Scientist: A tryptophan on one of the target's strands offers its broad ring to the binder, with other aromatic side chains nearby. The target is a CBM-cenC domain-containing protein from Verrucomicrobiota, possibly just one domain of it, and the design is a 75-residue minibinder.

The target sequence is MNSSRKCIIAGMVLAGAFCLPAWADELPFVNPGFEQNAEGWKASKEDTANNLSSVQAEAAHSGQFGLRVEQGDGGPGSWMESSRLEVTPGKSYHLSFWARSLNQGGAGVWLMFKDAEGKKVEVPAEMAARQITQGVNAWTEYTMDFVAPQGAEFVTFAVHCYSQRPCLADFDDFSLVAN

The starting design is MSRRERRLLRLLRRLIRTVPRAREDVEAILSNPRLLRAFIRYFFYYAGPDDQLDDQIYAALIYQYVMEFMKKISQ

Computed backbone of the complex, before any changes:
């Protein structure tokens, strides 16, 4: 049991509907649904130079806007990174987001940690990324469960489509919860 | 061997050191030249060379494709 004093729904993710338990803390994710355009999100130089990531009405899962990632053949890959969120070493977190893949291109979400000085803290590769399923046009909820490593003070998340192949994918409605 | 292939090999070796559950699969790939060549083609086709990603981030992508590749060839 993930929580011995709680009801049977104390697992990491429950089927059908995600309900926040009374002990869970939602972190103050900046502009998680893109309703303030790209505020709080920063594209890489290659992404910006090629206009790969953009906020669009057509990319909305909820509200008016979502993030569209689009690139043609031979592209450099996109990178659109969130504002940082404070984490506590050893604490567990649950990220969720909604996405859809409109072609056969690869895309997903990466997480990165930094320490108090802003230096990178290594992420175990098995928890560092969540690929979305290529070609699944239906809006689907994806999740990442992770434990903040020793030394980590901050986490960021990046929406990334892979280089070389065409990609068309939409992302919206990010949520980070401390467990 | 290309610069991109050398980087991939270096990061595959990093996974052996840093991800215990991937060690056996990565060692199998690295020890068999035909399997390594097949993995390189597979990875660059689906994930691309991604020259601008730092090594830690790129290693996570490589790990995902090691697991997918090994699952696929076991079917």
């Amino acid at each position: 049991m993930n929580s011995s004093r709680k009801c049977i729904i104390a697992g990491m993710v429950l089927a059908g509907a995600f309900c926040l338990p009374a002990w869970a803390d939602e972190l103050p994710f900046v502009n998680p649904g893109f309703e303030q355009n790209a505020e709080g999100w920063k594209a890489s130089k290659e992404d910006t130079a090629n206009n790969l990531s953009s906020v669009q009405a057509e990319a909305a899962h909820s509200g008016q806007f979502g993030l569209r990632v689009e690139q043609g053949d031979g592209g450099p890959g996109s990178w659109m990174e969130s504002s940082r969120l404070e984490v506590t070493p050893g604490k567990s977190y649950h990220l969720s987001f909604w996405a859809r893949s409109l072609n056969q291109g690869g895309a997903g979400v990466w997480l990165m940690f930094k320490d108090a000085e802003g230096k990178k803290v290594e992420v175990p590769a098995e928890m560092a990324a969540r690929q979305i399923t290529q070609g699944v046009n239906a809006w689907t909820e994806y999740t990442m469960d992770f434990v903040a490593p020793q030394g980590a003070e901050f986490v960021t998340f990046a929406v990334h489509c892979y280089s070389q192949r065409p990609c068309l994918a939409d992302f919206d409605d990010f949520s980070l919860v401390a467990n | 061997m290309s610069r991109r292939e050398r980087r991939l090999l270096r990061l595959l070796r990093r996974l052996i050191r840093t991800v215990p559950r991937a060690r056996e699969d990565v060692e199998a790939i690295l020890s068999n030249p035909r399997l390594l060549r097949a993995f390189i083609r597979y990875f660059f086709y689906y994930a691309g060379p991604d020259d601008q990603l730092d090594d830690q981030i790129y290693a996570a992508l490589i790990y995902q494709y090691v697991m997918e590749f090994m699952k696929k060839i076991s079917q």

Colleague: That tryptophan is Trp110, and the site also includes the target's Trp79, His160 and Tyr162. The binder meets them mainly with its fourth helix and the loop before it. Every structure and binding outcome here comes from a computational prediction, with nothing measured.

Scientist: Take A60V first. The binder's Ala60, in the fourth helix, only grazes the target's Trp110, Ala125 and Ala128.

Colleague: The variant ranks lower, so the starting sequence remains the working design. Valine packs against both target alanines, but the binder's Ile57 loses its backbone hydrogen bond to Trp110. A branched side chain probably holds the helix slightly off the surface.

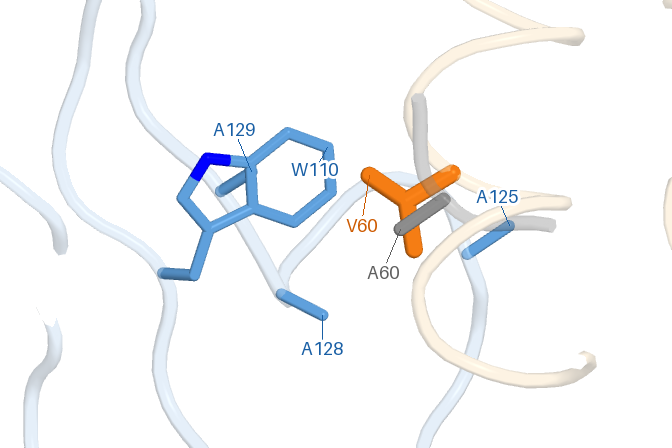
A60V near the target's Trp110, Ala125, Ala128 and Ala129, with the old side chain gray, the new one orange and target residues blue. The close-ups each come from a single predicted structure, whose polar contacts are dashed; the text counts only contacts that most of the models share.

Scientist: What about R14K/Q64I? Arg14, in the binder's first helix, forms a salt bridge with the target's Glu122. Gln64, in the fourth, brushes the target's Ala129 and Gln131.

Colleague: This one ranks higher and becomes the working design. Lys14 hardly reaches Glu122, so that salt bridge appears dispensable, while Ile64 packs against Gln131. A nonpolar side chain may sit better on this strand, though the two changes cannot be credited separately.

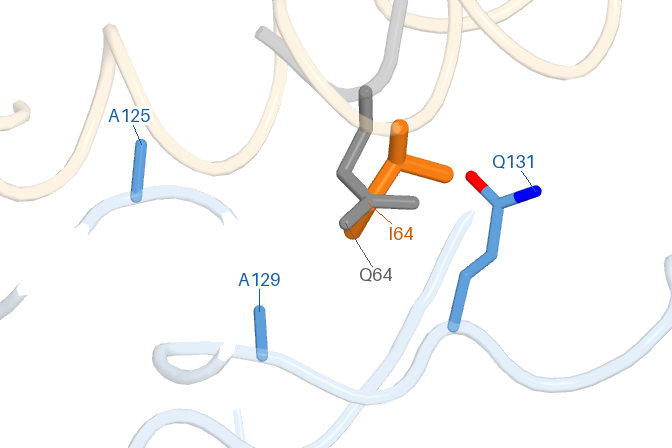
Q64I beside the target's Ala125, Ala129 and Gln131.

Scientist: And G48E? Gly48 lies in the binder's loop before the fourth helix, without any lasting target contact.

Colleague: It ranks far lower and is dropped. Glu48 makes a backbone hydrogen bond to the target's Ser163 and leans on Gln164, but the binder's Leu53 comes away from Trp79 and His160, and Ile57 from Met112. Glycine allows backbone angles that other residues resist, and the loop may need them to seat its later residues.

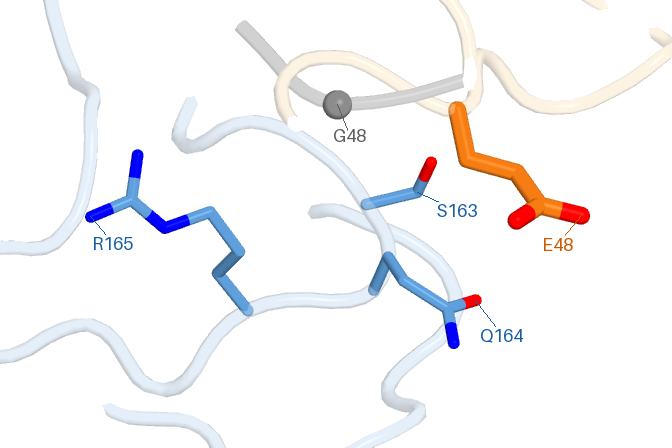
G48E with the target's Ser163, Gln164 and Arg165.

Scientist: L61M/I64V alters the binder's fourth helix. Leu61 rests on the target's Trp110 and Tyr162, and Ile64 on Gln131.

Colleague: The pair ranks lower, and the working design stands. Met61 and Val64 touch the same partners as before, so the contacts leave the drop unexplained. Methionine's flexibility or valine's smaller size could loosen the fit.

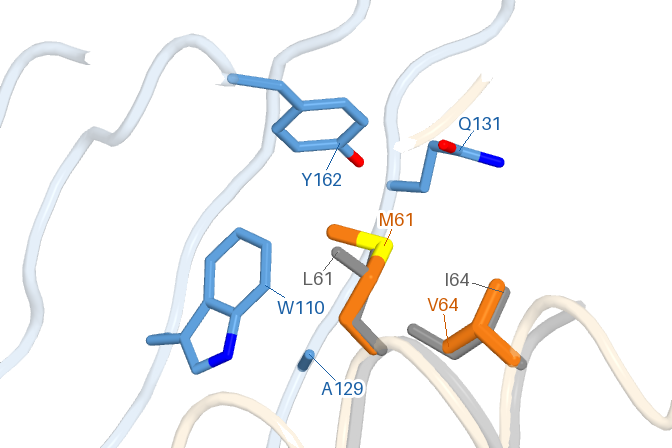
L61M/I64V against the target's Trp110, Ala129, Gln131 and Tyr162.

Scientist: How does G48S/Y63V fare? The binder's loop glycine has no steady partner, while its Tyr63, in the fourth helix, lies against the target's Ala125 and Glu126.

Colleague: Far lower in rank, and it is discarded. The prediction cannot place the binder with confidence, so there are no new contacts to interpret. A need for glycine at 48 would fit both replacements, but removing the tyrosine ring could also be responsible.

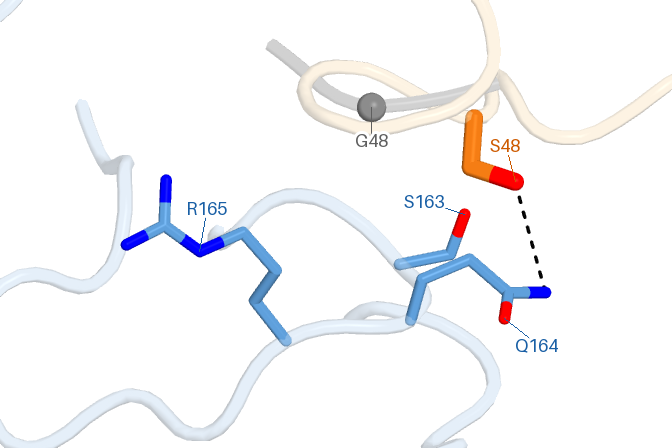
G48S near the target's Ser163, Gln164 and Arg165.

Scientist: Consider R21V. Arg21, in the binder's second helix, makes only glancing contact with the target's Glu126.

Colleague: That ranks higher, and Val21 is carried forward. The valine has no consistent target contact in this variant, but the binder's Gln56 gains a hydrogen bond to the backbone of the target's Val123. The benefit may be indirect, with a compact side chain letting the helices settle differently.

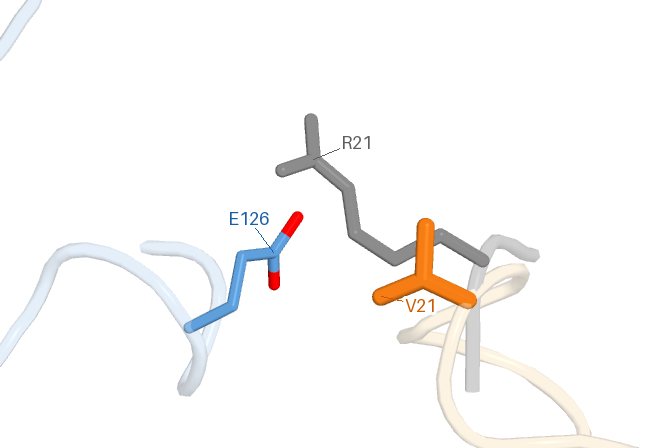
R21V beside the target's Glu126.

Scientist: What happens with V19S/I57A? The binder's Val19, in the loop after the first helix, packs against the target's Glu126. Its Ile57, in the fourth helix, contacts Trp79 and Trp110 and hydrogen bonds to the latter through its backbone.

Colleague: The variant ranks higher, and both changes enter the working design. Ser19 hydrogen bonds to Glu126, a natural pairing of hydroxyl and carboxylate. Ala57 gives up the packing but keeps the backbone bond. The binder's Asp50 now packs on Tyr162, and its Tyr45 and Asp51 gain backbone bonds to Arg165 and Ser163, respectively. Less bulk may let the loop reseat, but either change could account for the gain.

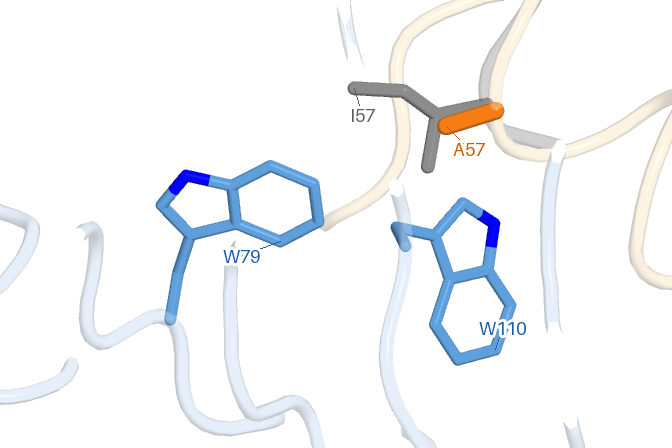
I57A with the target's Trp79 and Trp110.

Scientist: And L9V? Leu9, in the binder's first helix, has no regular contact with the target.

Colleague: The ranking is about the same, so leucine stays. Val9 is likewise out of contact, and a modest nonpolar swap away from the interface presumably matters little.

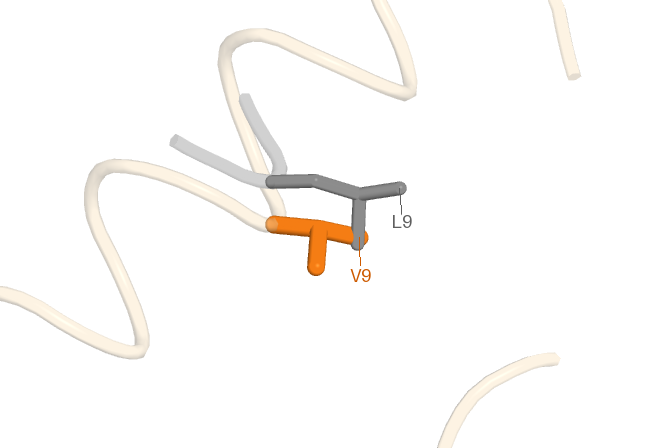
L9V, with no target residue close enough to be drawn.

Scientist: D54P falls in the binder's loop before the fourth helix, where Asp54 forms a salt bridge with the target's Lys120.

Colleague: Proline ranks lower and is not kept. The salt bridge disappears, and nearby binder residues lose their hold too: Asp51 on Ser163, Gln52 on Ser44 and Leu53 on Trp110. Both the missing charge and proline's constrained backbone are plausible causes.

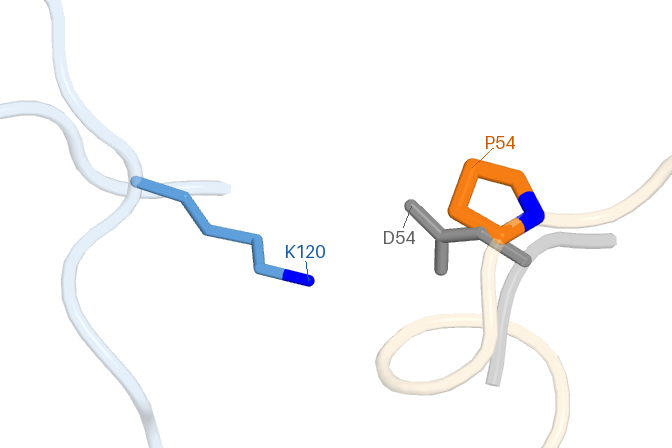
D54P beside the target's Lys120.

Scientist: What of Y45E/A47V, in the binder's third helix? Tyr45 makes a backbone hydrogen bond to the target's Arg165, and Ala47 lightly touches Tyr162, Ser163 and Arg165.

Colleague: Together they rank lower, leaving the working design unchanged. Glu45 retains the backbone bond but forms no salt bridge with the arginine. Val47 packs on Tyr162, while the binder's Gln52 loses its bond to Ser44. Extra bulk at 47 might nudge the loop, though losing the tyrosine may matter as much.

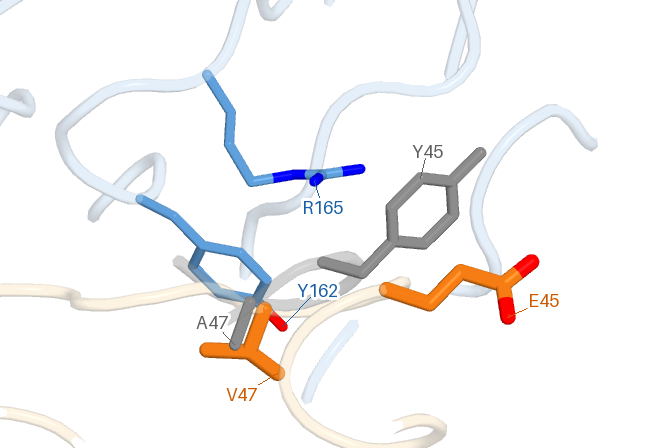
Y45E/A47V near the target's Tyr162 and Arg165.

Scientist: Take Q52E/Y65R. The binder's loop residue Gln52 hydrogen bonds to the target's Ser44 and packs against Gly77 and His160. Its Tyr65, in the fourth helix, hydrogen bonds to Gln131 and Gln134.

Colleague: This ranks lower and is set aside. Glu52 loses the Ser44 bond and sits close to the target's Glu46, where like charges probably repel. Arg65 keeps the Gln131 bond and packs on Tyr162, but lets go of Gln134. The binder's Pro49 and Asp51 also lose backbone bonds to Ser163, although Asp50 gains one. Either change could contribute.

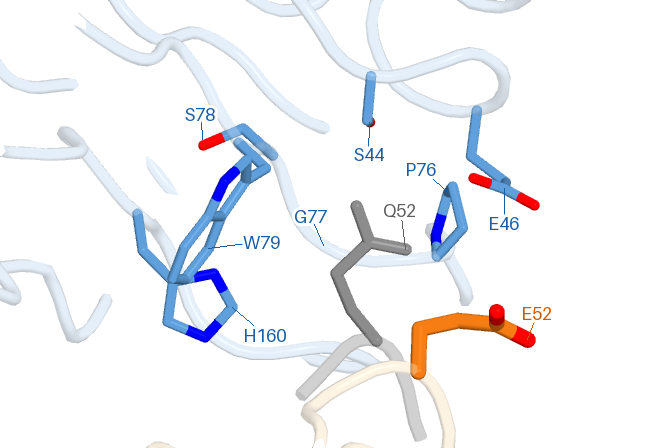
Q52E among the target's Ser44, Glu46, Gly77, Trp79 and His160.

Scientist: And Q52E/I64Q? The binder's Gln52 starts with those same partners, and its Ile64 packs against the target's Ala129 and Gln131.

Colleague: It also ranks lower, so neither is adopted. Glu52 rests on His160, again without the Ser44 bond, though no close approach to Glu46 appears this time. Gln64 touches Gln131 and hydrogen bonds to the backbone of Ala129. The results are consistent with a preference for glutamine at 52 and isoleucine at 64, but neither position is changed alone.

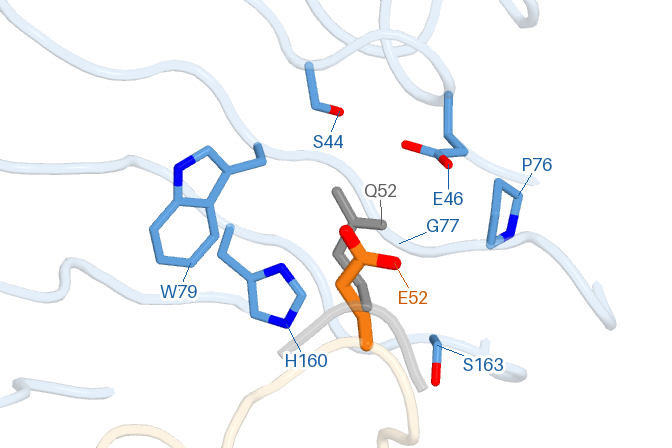
Q52E with the target's Ser44, Glu46, Trp79, His160 and Ser163.

Scientist: What does A57F do? The binder's Ala57 holds the target's Trp110 through a backbone hydrogen bond.

Colleague: Phenylalanine ranks lower, and alanine remains. The ring packs against Trp79, Trp110 and Met112, and the backbone bond survives. Yet the binder's Gln52 loses its bond to Ser44, and Gln56 its bond to Val123. The ring probably displaces its neighbors, which agrees with alanine doing well in place of isoleucine.

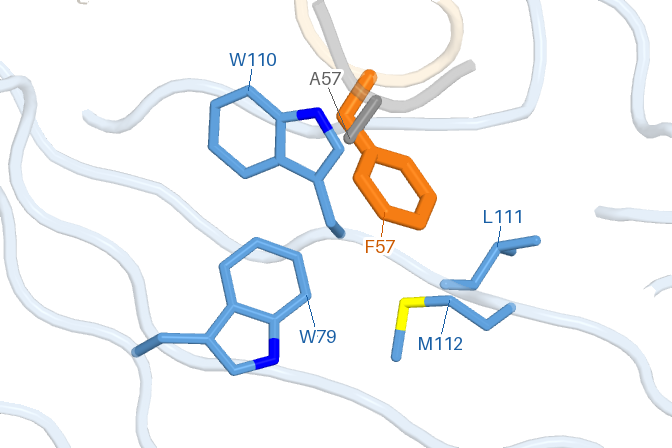
A57F against the target's Trp79, Trp110, Leu111 and Met112.

Scientist: How about L53I/Y65F? The binder's loop residue Leu53 nestles against the target's Trp79, Trp110 and His160, while its Tyr65 hydrogen bonds to Gln131 and Gln134.

Colleague: It ranks about level with the working design, which is retained. Ile53 keeps only Trp79. Phe65, lacking a hydroxyl, loses the hydrogen bonds and packs on Tyr162, while the binder's Ala57 picks up Trp79. New packing may offset the losses, so the tyrosine's bonds do not look essential.

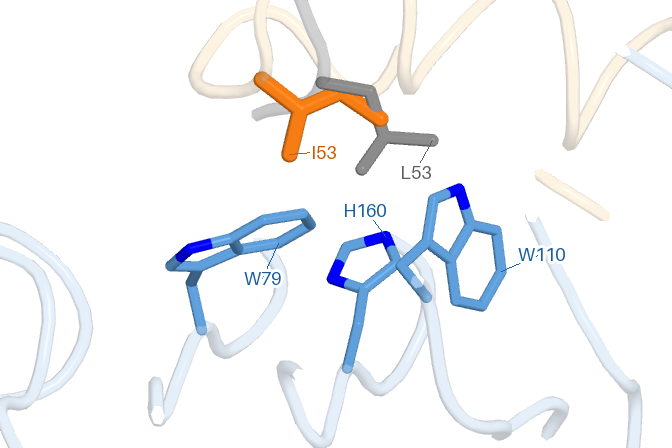
L53I near the target's Trp79, Trp110 and His160.

Scientist: And Y46W/L53I? Tyr46, in the binder's third helix, skims the target's Gln134, Tyr162 and Arg165, and Leu53 has the same aromatic partners as before.

Colleague: There is no real shift in rank, and the changes are left out. Trp46 makes a backbone hydrogen bond to Arg165, Ile53 packs on Trp79 and His160, and the binder's Gln52 loses Ser44. Both variants with Ile53 suggest that this patch tolerates either branched nonpolar residue.

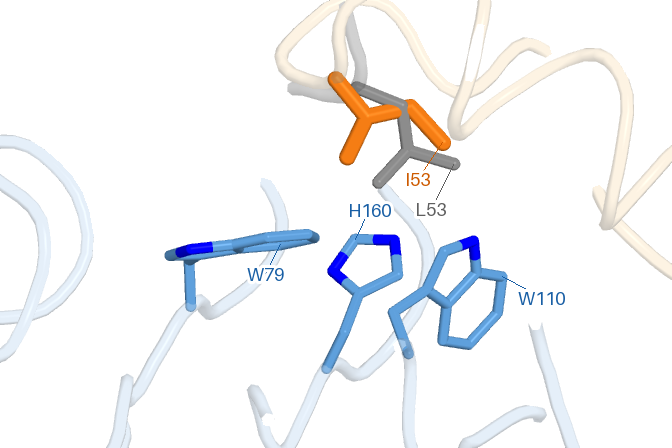
L53I from Y46W/L53I, beside the target's Trp79, Trp110 and His160.

Scientist: Which design comes out best overall?

Colleague: The one carrying R14K/V19S/R21V/I57A/Q64I. It ranks far higher than the start, with a confidently predicted interface in which Val21 now also packs on the target's Glu126.

Its sequence is MSRRERRLLRLLRKLIRTSPVAREDVEAILSNPRLLRAFIRYFFYYAGPDDQLDDQAYAALIYIYVMEFMKKISQ

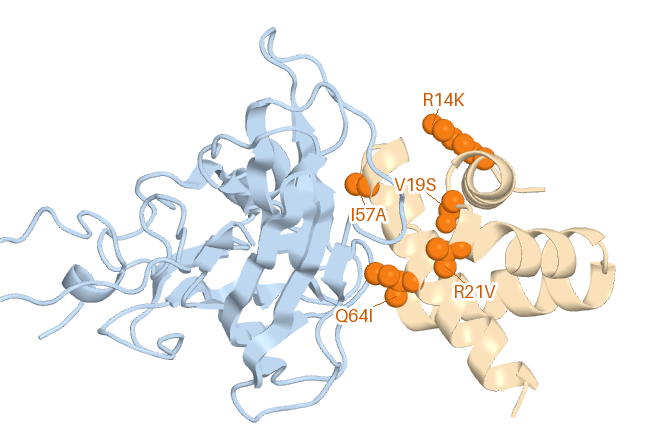
The whole final complex, with the target pale blue, the binder pale orange and side chains that differ from the start as orange spheres.

Scientist: So what does this target want from a binder?

Colleague: The predictions favor a close-fitting helix with small residues at binder positions 57 and 60, near the target's Trp110 and Ala128. Around them, the best design has Leu61 on Trp110 and Tyr162, Tyr63 on Ala125 and Glu126, Ile64 on Ala129 and Gln131, and Tyr65 by Gln131, where phenylalanine also seems acceptable.

In the binder's loop, they favor glycine at 48, neutral glutamine at 52 for the target's Ser44, leucine or isoleucine at 53 for Trp79, and aspartate at 54 for Lys120. The binder's Asp50 and Gln56 add hydrogen bonds to His160 and Val123, and near Glu126 the preferred design has serine at 19 and valine at 21.

They disfavor bulk at 57 or 60, replacing Gly48, proline at 54 and probably an acid at 52. Several positions are only changed in pairs, so those preferences are tentative. Throughout, extra contact at one position tends not to improve predicted binding when it unseats the neighbors.